Mutations in a minibinder against an Elizabethkingia NUMOD4 domain-containing protein

Target, the NUMOD4 domain-containing protein: MKLVKVEINAYDRSNGRPLLTVSKSGKFSISPTMRNKIGYKPGHKINFFQEEGIPKNWYITLDYNEGEKIRETQAGKYIATFIQNSGLAILMRKLFIIEGVMTFSIGTSTQLQGVDYWPLLLNK

Starting binder, 78 residues: GILVFLEPYDDESTLDTVDDAYDEVIRSADKGGDDVTVTVKLATSDEDSRDLAVLLKNQLKDVLDDRGKTLRFHIRNQ

This is the structural model for those sequences.
Amino acid sequence: MKLVKVEINAYDRSNGRPLLTVSKSGKFSISPTMRNKIGYKPGHKINFFQEEGIPKNWYITLDYNEGEKIRETQAGKYIATFIQNSGLAILMRKLFIIEGVMTFSIGTSTQLQGVDYWPLLLNK
Amino acid sequence: GILVFLEPYDDESTLDTVDDAYDEVIRSADKGGDDVTVTVKLATSDEDSRDLAVLLKNQLKDVLDDRGKTLRFHIRNQ
């Protein structure tokens, strides 16, 4: 009897993507993969930028001194990183005309003056 | 108080379940007084389900402390 090994490529789950998710209450959750991609370290603060003249083009940066504190909480193997900012979420919902949860992918960074700017890409 | 049910762990929605519960508590807390009571019922008693409940607690406490609110958090099986 001759056997052939079947390699099962498990369906890649979307939860492995670098996502920024904005809840209805204004919780901005940074996925584990996004933490790794943007180089998040405990103590980082997050900043949001909008491209002048192109209001739907948003970017984030990480900095230890400037920005909003990224909250980090842990239980067992789970680490949650997020900010709570209802005002920013309202602004973005108005701009993108979205009433519910917003999910952003992240693009390739552009470096300006030594700072990485990561574009936010709205998922449909 | 606020009663939250954490569904059985699902590999597709692990942190989404916590985010949904967080969102419900925060929206309810904005309407209430200075004390926020949350009871979480776990469908299963495994360590992952309990860790998710504790993760929810830690996130809520961090935010509610900044808002001057006191969190009373209870985890129950069933």

The site lay mostly on the target's strands, where basic K27, R71 and K77 accompanied a more hydrophobic surface of A75, Y78, A80 and F82. The binder's first helix faced target R13, S23, S25 and K27, while its second covered much of the stretch from target R71 to Q84. Every structure and binding outcome here came from computation, with no experimental measurement.

The first mutant, D10E+D11P, altered a loop and the beginning of the first helix, where neither aspartate had a steady partner. With these mutations in place, predicted binding was about the same as for the starting design, which remained the running best. Neither replacement engaged the target, probably explaining the indifference.

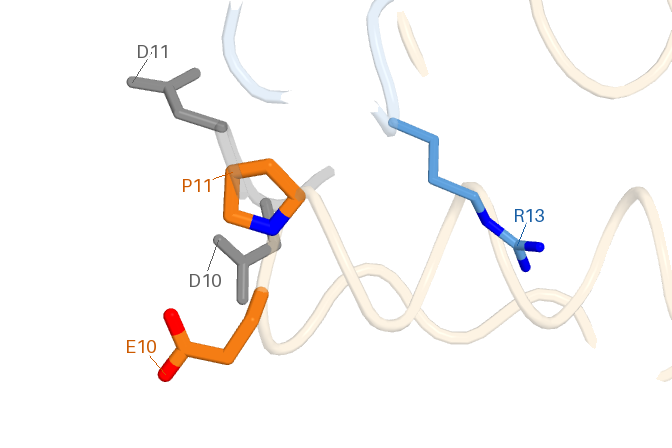
D10E+D11P near target R13, with old side chains gray, new ones orange and target residues blue. Dashes in these pictures mark polar contacts in a single prediction; the text counts only contacts that most of the models share.

D19Q+L55V replaced an aspartate that formed a salt bridge with target K27 and a hydrogen bond with S29, and a leucine resting on target Q74, A75, Y78 and A80. Judged against the running best, the pair conferred greatly diminished predicted binding. No reliable complex emerged. Lost charge, reduced hydrophobic reach or both could have been responsible.

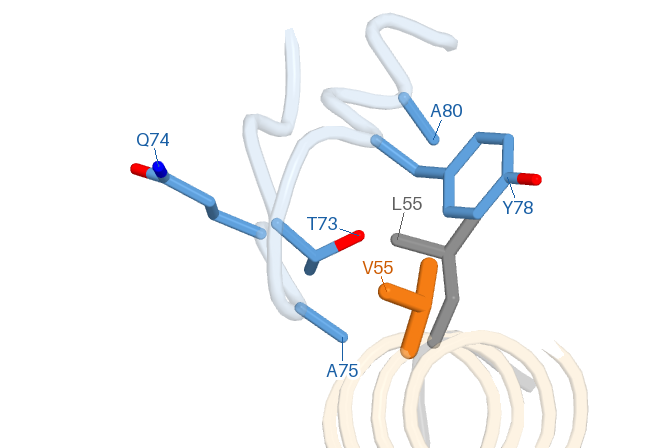
L55V, laid onto the earlier design's pose, beside target T73, Q74, A75, Y78 and A80.

V54E+R67L changed a valine lying against target A75 and an arginine that grazed target Q84. The mutant was predicted to bind about as well and was not kept. The binder shifted, with E54 still against target A75 and L67 lacking a steady partner, suggesting that neither original side chain was essential.

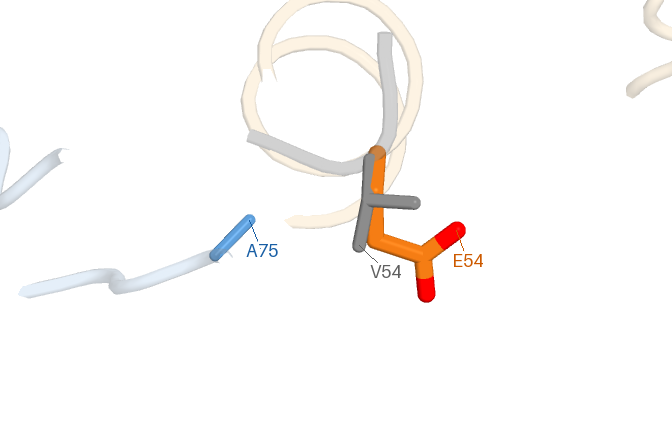
V54E beside target A75.

In L52M+V63F, the old leucine had touched target Y78, and the valine target R71, F82 and Q84. The mutant's computed affinity was lower than that of the running best. M52 only brushed target Y78, and F63 kept just target Q84. The binder moved and lost packing elsewhere, perhaps because the ring fitted poorly in the valine's space.

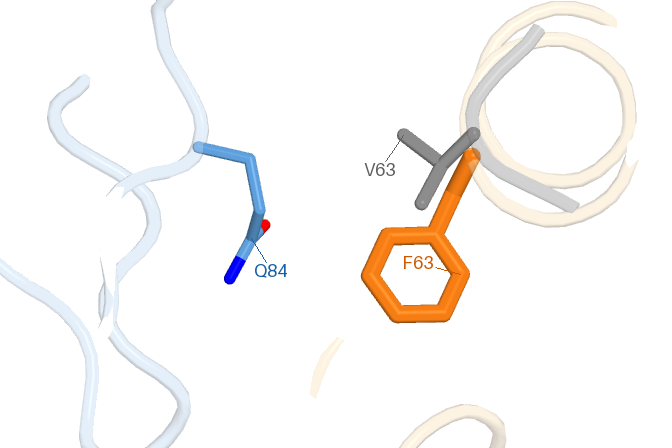
V63F beside target Q84, with the old binder laid onto the new pose.

I26D+L52R put charges in place of hydrophobic residues that met target S25 and Y78, respectively. With both in place, modelled binding was far weaker than for the running best. In a shifted pose, R52 still lay against target Y78, but D26 scarcely reached target S25 and Q84, and binder V63 left target Q84. Poorer packing and the cost of partly burying charges may have contributed.

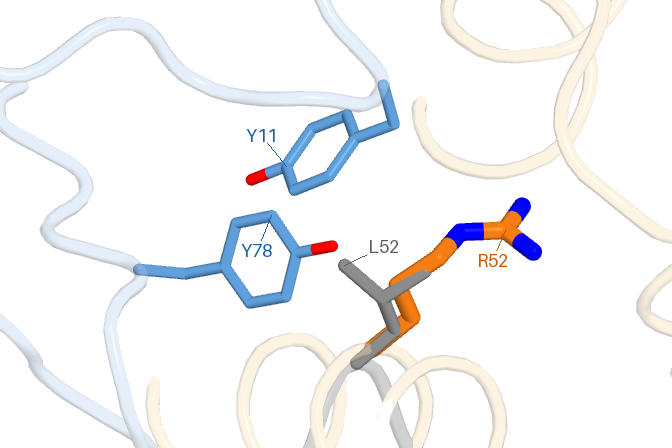
L52R with target Y11 and Y78.

D23Y+N58A replaced an aspartate hydrogen-bonded to target S23 and S25, and an asparagine that touched target T73 and bonded to the backbone of Q74. Against the running best, this conferred much poorer predicted binding. Y23 lay against target K24 and S25, and A58 against target T73, but the hydrogen bonds vanished and the binder shifted. Packing alone apparently could not replace those polar interactions.

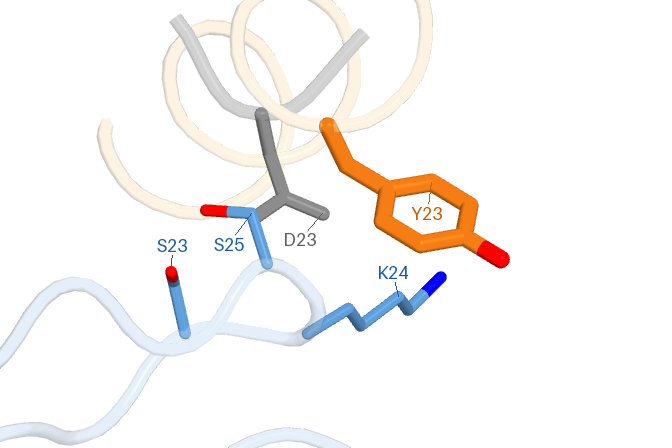
D23Y with target S23, K24 and S25.

Y22T+D62W changed a tyrosine that lay across target K27, F82 and Q84, hydrogen-bonding to the last, and an aspartate paired with target R71. The mutant was predicted to bind far worse. It could not be placed with confidence, so lost aromatic coverage at position 22 and excess bulk at 62 were both possible causes.

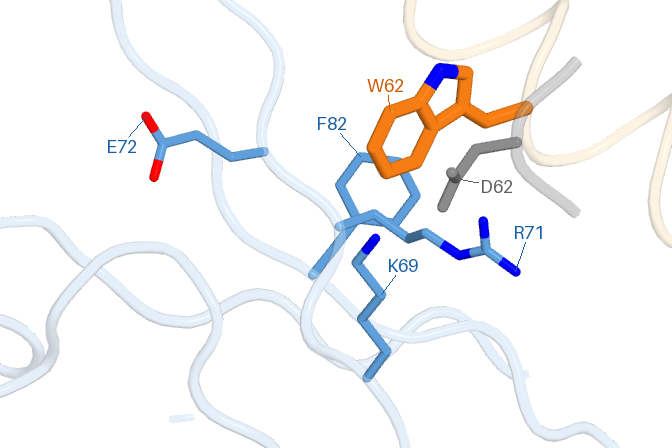
D62W with target K69, R71, E72 and F82.

L55Q+Q59W replaced the leucine on the target's A75, Y78 and A80 patch, and a glutamine that hydrogen-bonded to target K27 and touched T73, A80 and F82. Modelled affinity fell below that of the running best. Both new residues hydrogen-bonded to target T73, but Q55 lost target Y78 and A80, and the displaced binder gave up salt bridges to target K27 and K77. The new bonds seemingly did not repay those losses.

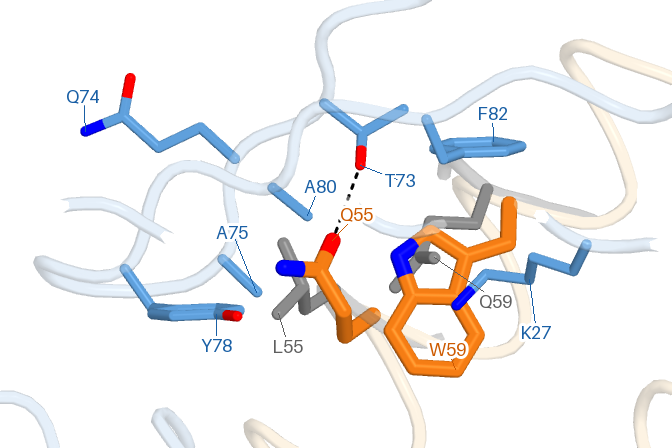
L55Q+Q59W with target K27, T73, A75, Y78, A80 and F82.

L52V+L55F shortened the leucine on target Y78 and enlarged the one on target Q74, A75, Y78 and A80. With these mutations in place, predicted binding was stronger, and the mutant became the running best. V52 retained target Y78, while F55 settled against target Y78, I79 and A80. The pose adjusted, bringing binder L15 onto target Y78 and separating binder D48 from target K77. An aromatic ring plausibly covered this hydrophobic patch more fully, though the mutations were not separated here.

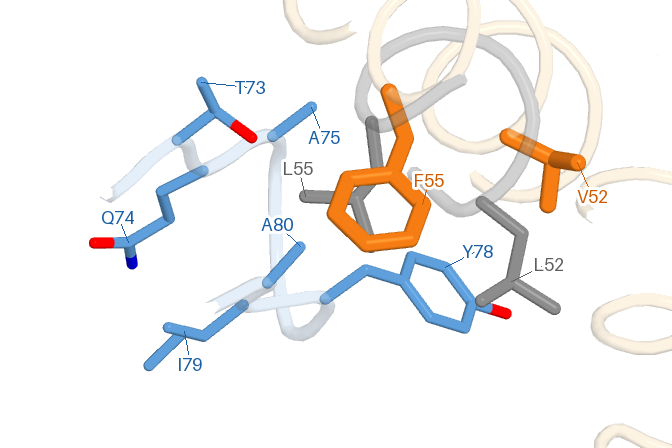
L52V+L55F with target A75, Y78, I79 and A80.

On that new background, D19E+R27Y lengthened an aspartate now bridging target R13 and K27, and replaced an arginine resting on target S25. Judged against the running best, the pair sharply diminished computed binding. No dependable pose was found. Since glutamate preserved the charge, either side-chain length mattered at binder position 19 or the tyrosine was disruptive.

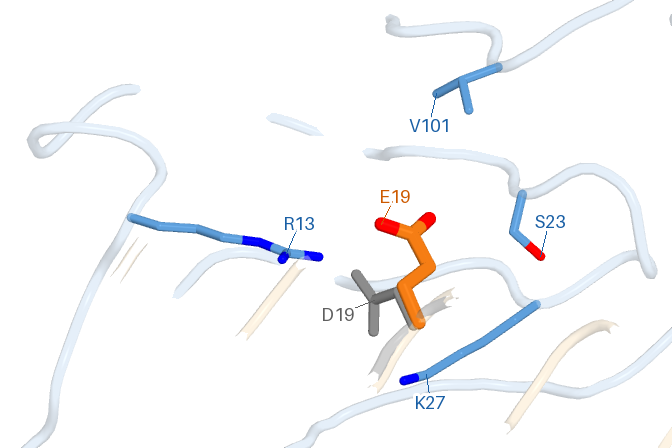
D19E, laid onto the earlier design's pose, with target R13, S23, K27 and V101.

D11E+Y22L altered an aspartate that by now touched target Y11, paired with K77 and hydrogen-bonded to Y78, along with the tyrosine on target K27, F82 and Q84. The mutant was expected to bind far worse. Its placement was uncertain. Leucine offers neither tyrosine's flat ring nor its hydroxyl, a plausible cause, although the longer acid may also have hurt.

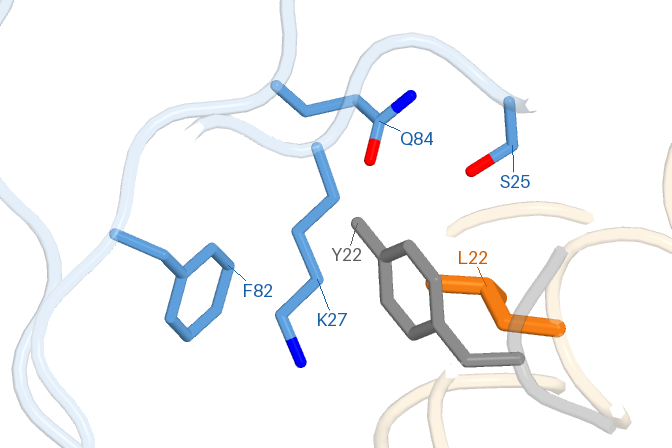
Y22L with target S25, K27, F82 and Q84.

D16W+Y22N replaced an aspartate salt-bridged to target R13 and the same tyrosine on target K27, F82 and Q84. Predicted affinity was far lower than that of the running best. Again there was no trustworthy complex. A small polar residue may have been no substitute for the ring, but the lost charge confounded that reading.

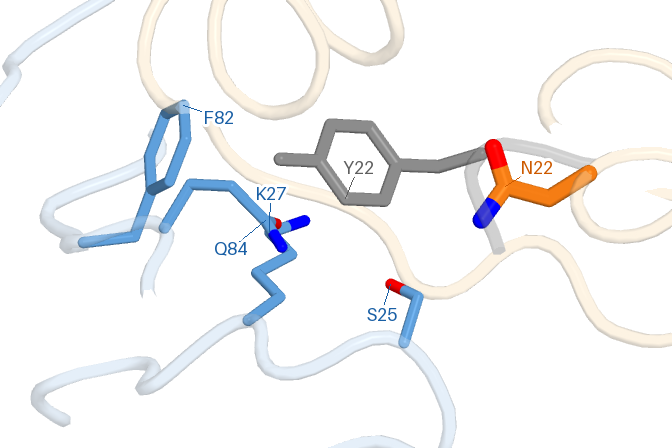
Y22N, laid onto the earlier design's pose, with target S25, K27, F82 and Q84.

D51N+D62S neutralized an aspartate touching target Y78 and another that lay against target R71 and T73, salt-bridging to the arginine. With both in place, modelled binding was stronger, and this became the running best. N51 met target A75, while S62 hydrogen-bonded to target R71 through both side chain and backbone. Binder D11 gained packing against target Y78, and binder E12 a salt bridge to target R13. Better seating of the first helix may have outweighed the lost charge pair, though neither mutation could be credited alone.

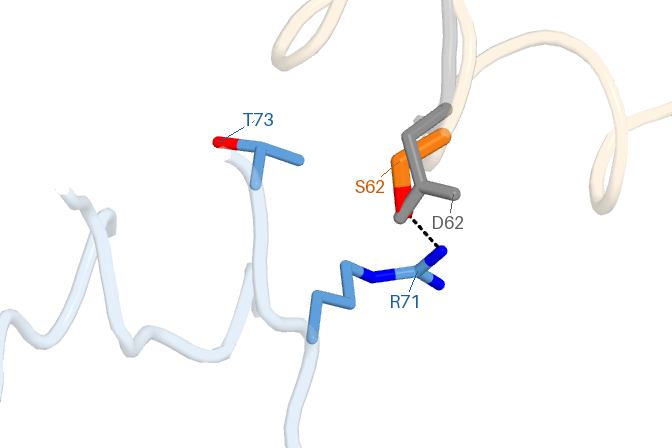
D62S with target R71 and T73.

S49T+V52L changed a serine with no lasting target contact and restored leucine in place of the valine on target Y78. Judged against the running best, it conferred essentially no change in predicted binding and was not carried forward. T49 stayed uninvolved and L52 met target Y78. This suggested that phenylalanine had supplied most of the earlier gain from L52V+L55F.

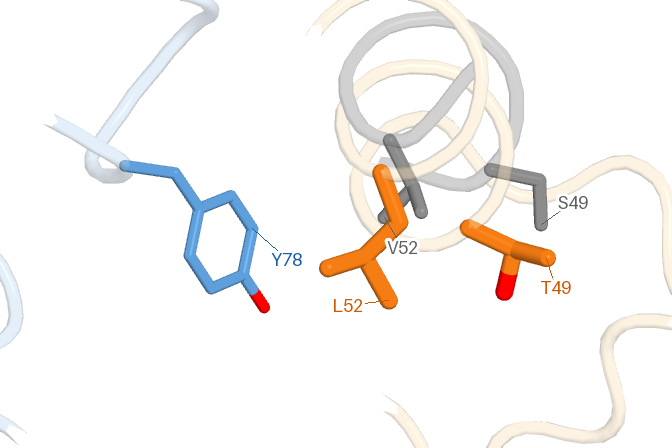
S49T+V52L with target Y78.

F55L+S62D reverted the phenylalanine on target A75, Y78, I79 and A80, and the serine bonded to target R71. The mutant was predicted to bind far worse. D62 recovered its salt bridge, but L55 did not reach target I79, and binder D11 lost its pairing with target K77 and its packing on Y11 and Y78. Restoring a local charge pair apparently could not offset a poorer overall fit.

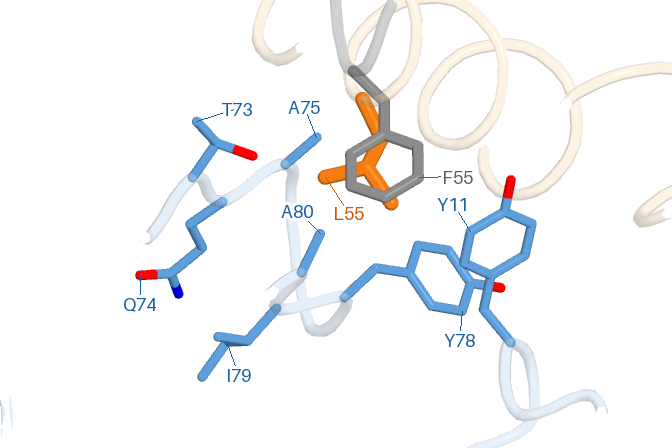
F55L with target Y11, A75, Y78, I79 and A80.

I26Y+D30N changed an isoleucine against target S25 and an aspartate that skimmed target S86. Computed affinity was lower than for the running best. Y26 reached target S25 and Q84, while N30 had no steady partner. Binder D11 lost its hold on target Y78, and binder E12 its salt bridge to target R13, so extra packing at one end of the helix may have cost contacts at the other.

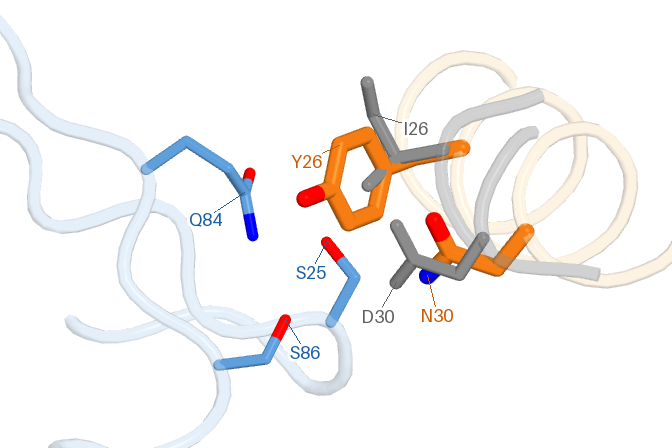
I26Y+D30N with target S25, Q84 and S86.

N51L+V63N replaced the asparagine on target A75 and the valine against target R71, F82 and Q84. With these in place, predicted binding was much weaker than for the running best. The binder shifted, L51 moved to target G76 and Y78, and N63 retained only target Q84. Phenylalanine at position 63 had lost the same partners, hinting that valine's compact, nonpolar shape suited this spot.

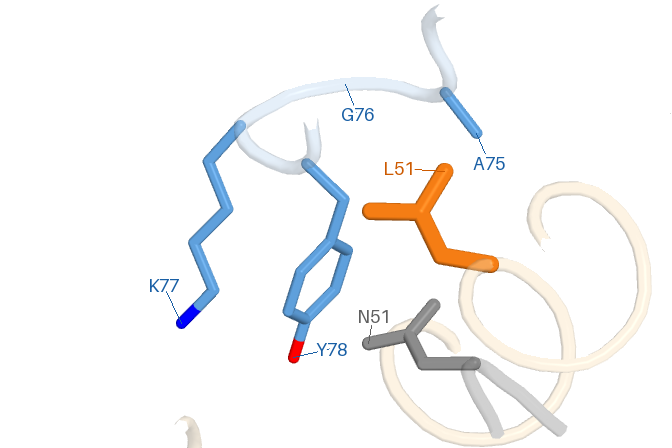
N51L with target A75, G76, K77 and Y78.

R27E+F55L reversed the charge of an arginine now only brushing target K24 and S25, and removed the ring from target A75, Y78, I79 and A80. The mutant's modelled affinity was lower than that of the running best. E27 remained marginal. In a shifted pose, L55 gained target Y11 and Q74 but lost I79, and binder D11 again parted from target K77. The recurring losses pointed to the missing phenylalanine as the likelier cause.

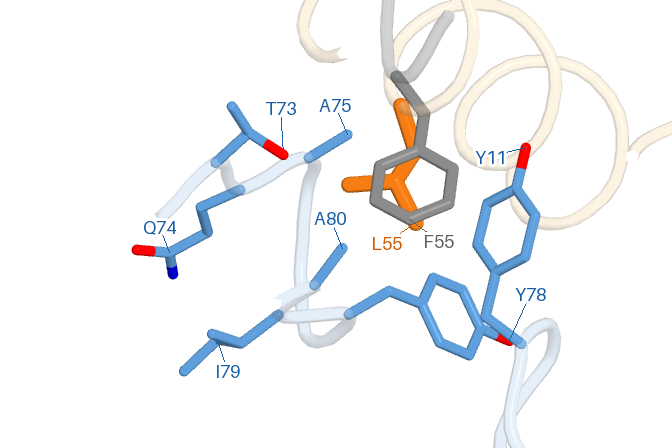
F55L with target Y11, Q74, A75, Y78, I79 and A80.

The best design overall carried D51N+L52V+L55F+D62S. It had a confidently modelled interface and was predicted to bind far better than the start.

Its sequence: GILVFLEPYDDESTLDTVDDAYDEVIRSADKGGDDVTVTVKLATSDEDSRNVAVFLKNQLKSVLDDRGKTLRFHIRNQ

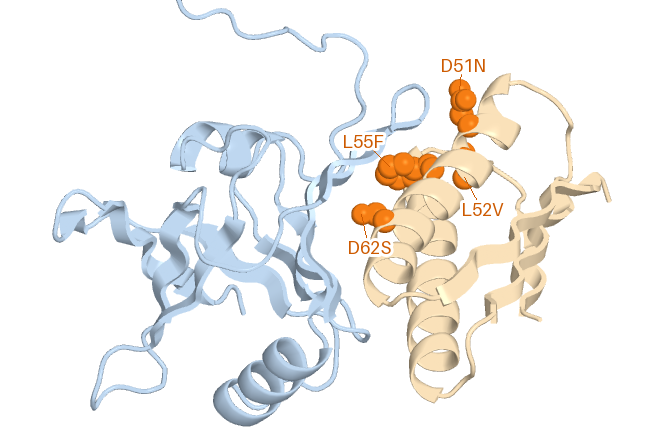
The whole final complex, target pale blue and binder pale orange, with side chains that differ from the start as orange spheres.

The predictions favored a first helix with acids facing the target's basic residues: binder D11 toward target K77, binder E12 and D16 toward target R13, and binder D19 toward target R13 and K27. They also favored keeping binder Y22 across target K27, F82 and Q84, and binder D23 bonded to target S23 and S25. Every mutant that altered binder position 19, 22 or 23 fared far worse, though always with another mutation present.

On the second helix, the best-supported preference was phenylalanine at 55, over target Y78, I79 and A80. Around it, the predictions favored valine or leucine at 52, valine at 63, and hydrogen-bonding amides at 58 and 59. Neutral, polar N51 and S62 were favored together, with binder D66 supplying salt bridges to target K69 and R71. Changes to avoid, with the same caution about paired mutations, were smaller or polar residues at 55, bulky or polar ones at 63, and an acid or large ring at 26. New local contacts often coincided with losses elsewhere, so the favored designs kept both helices seated at once.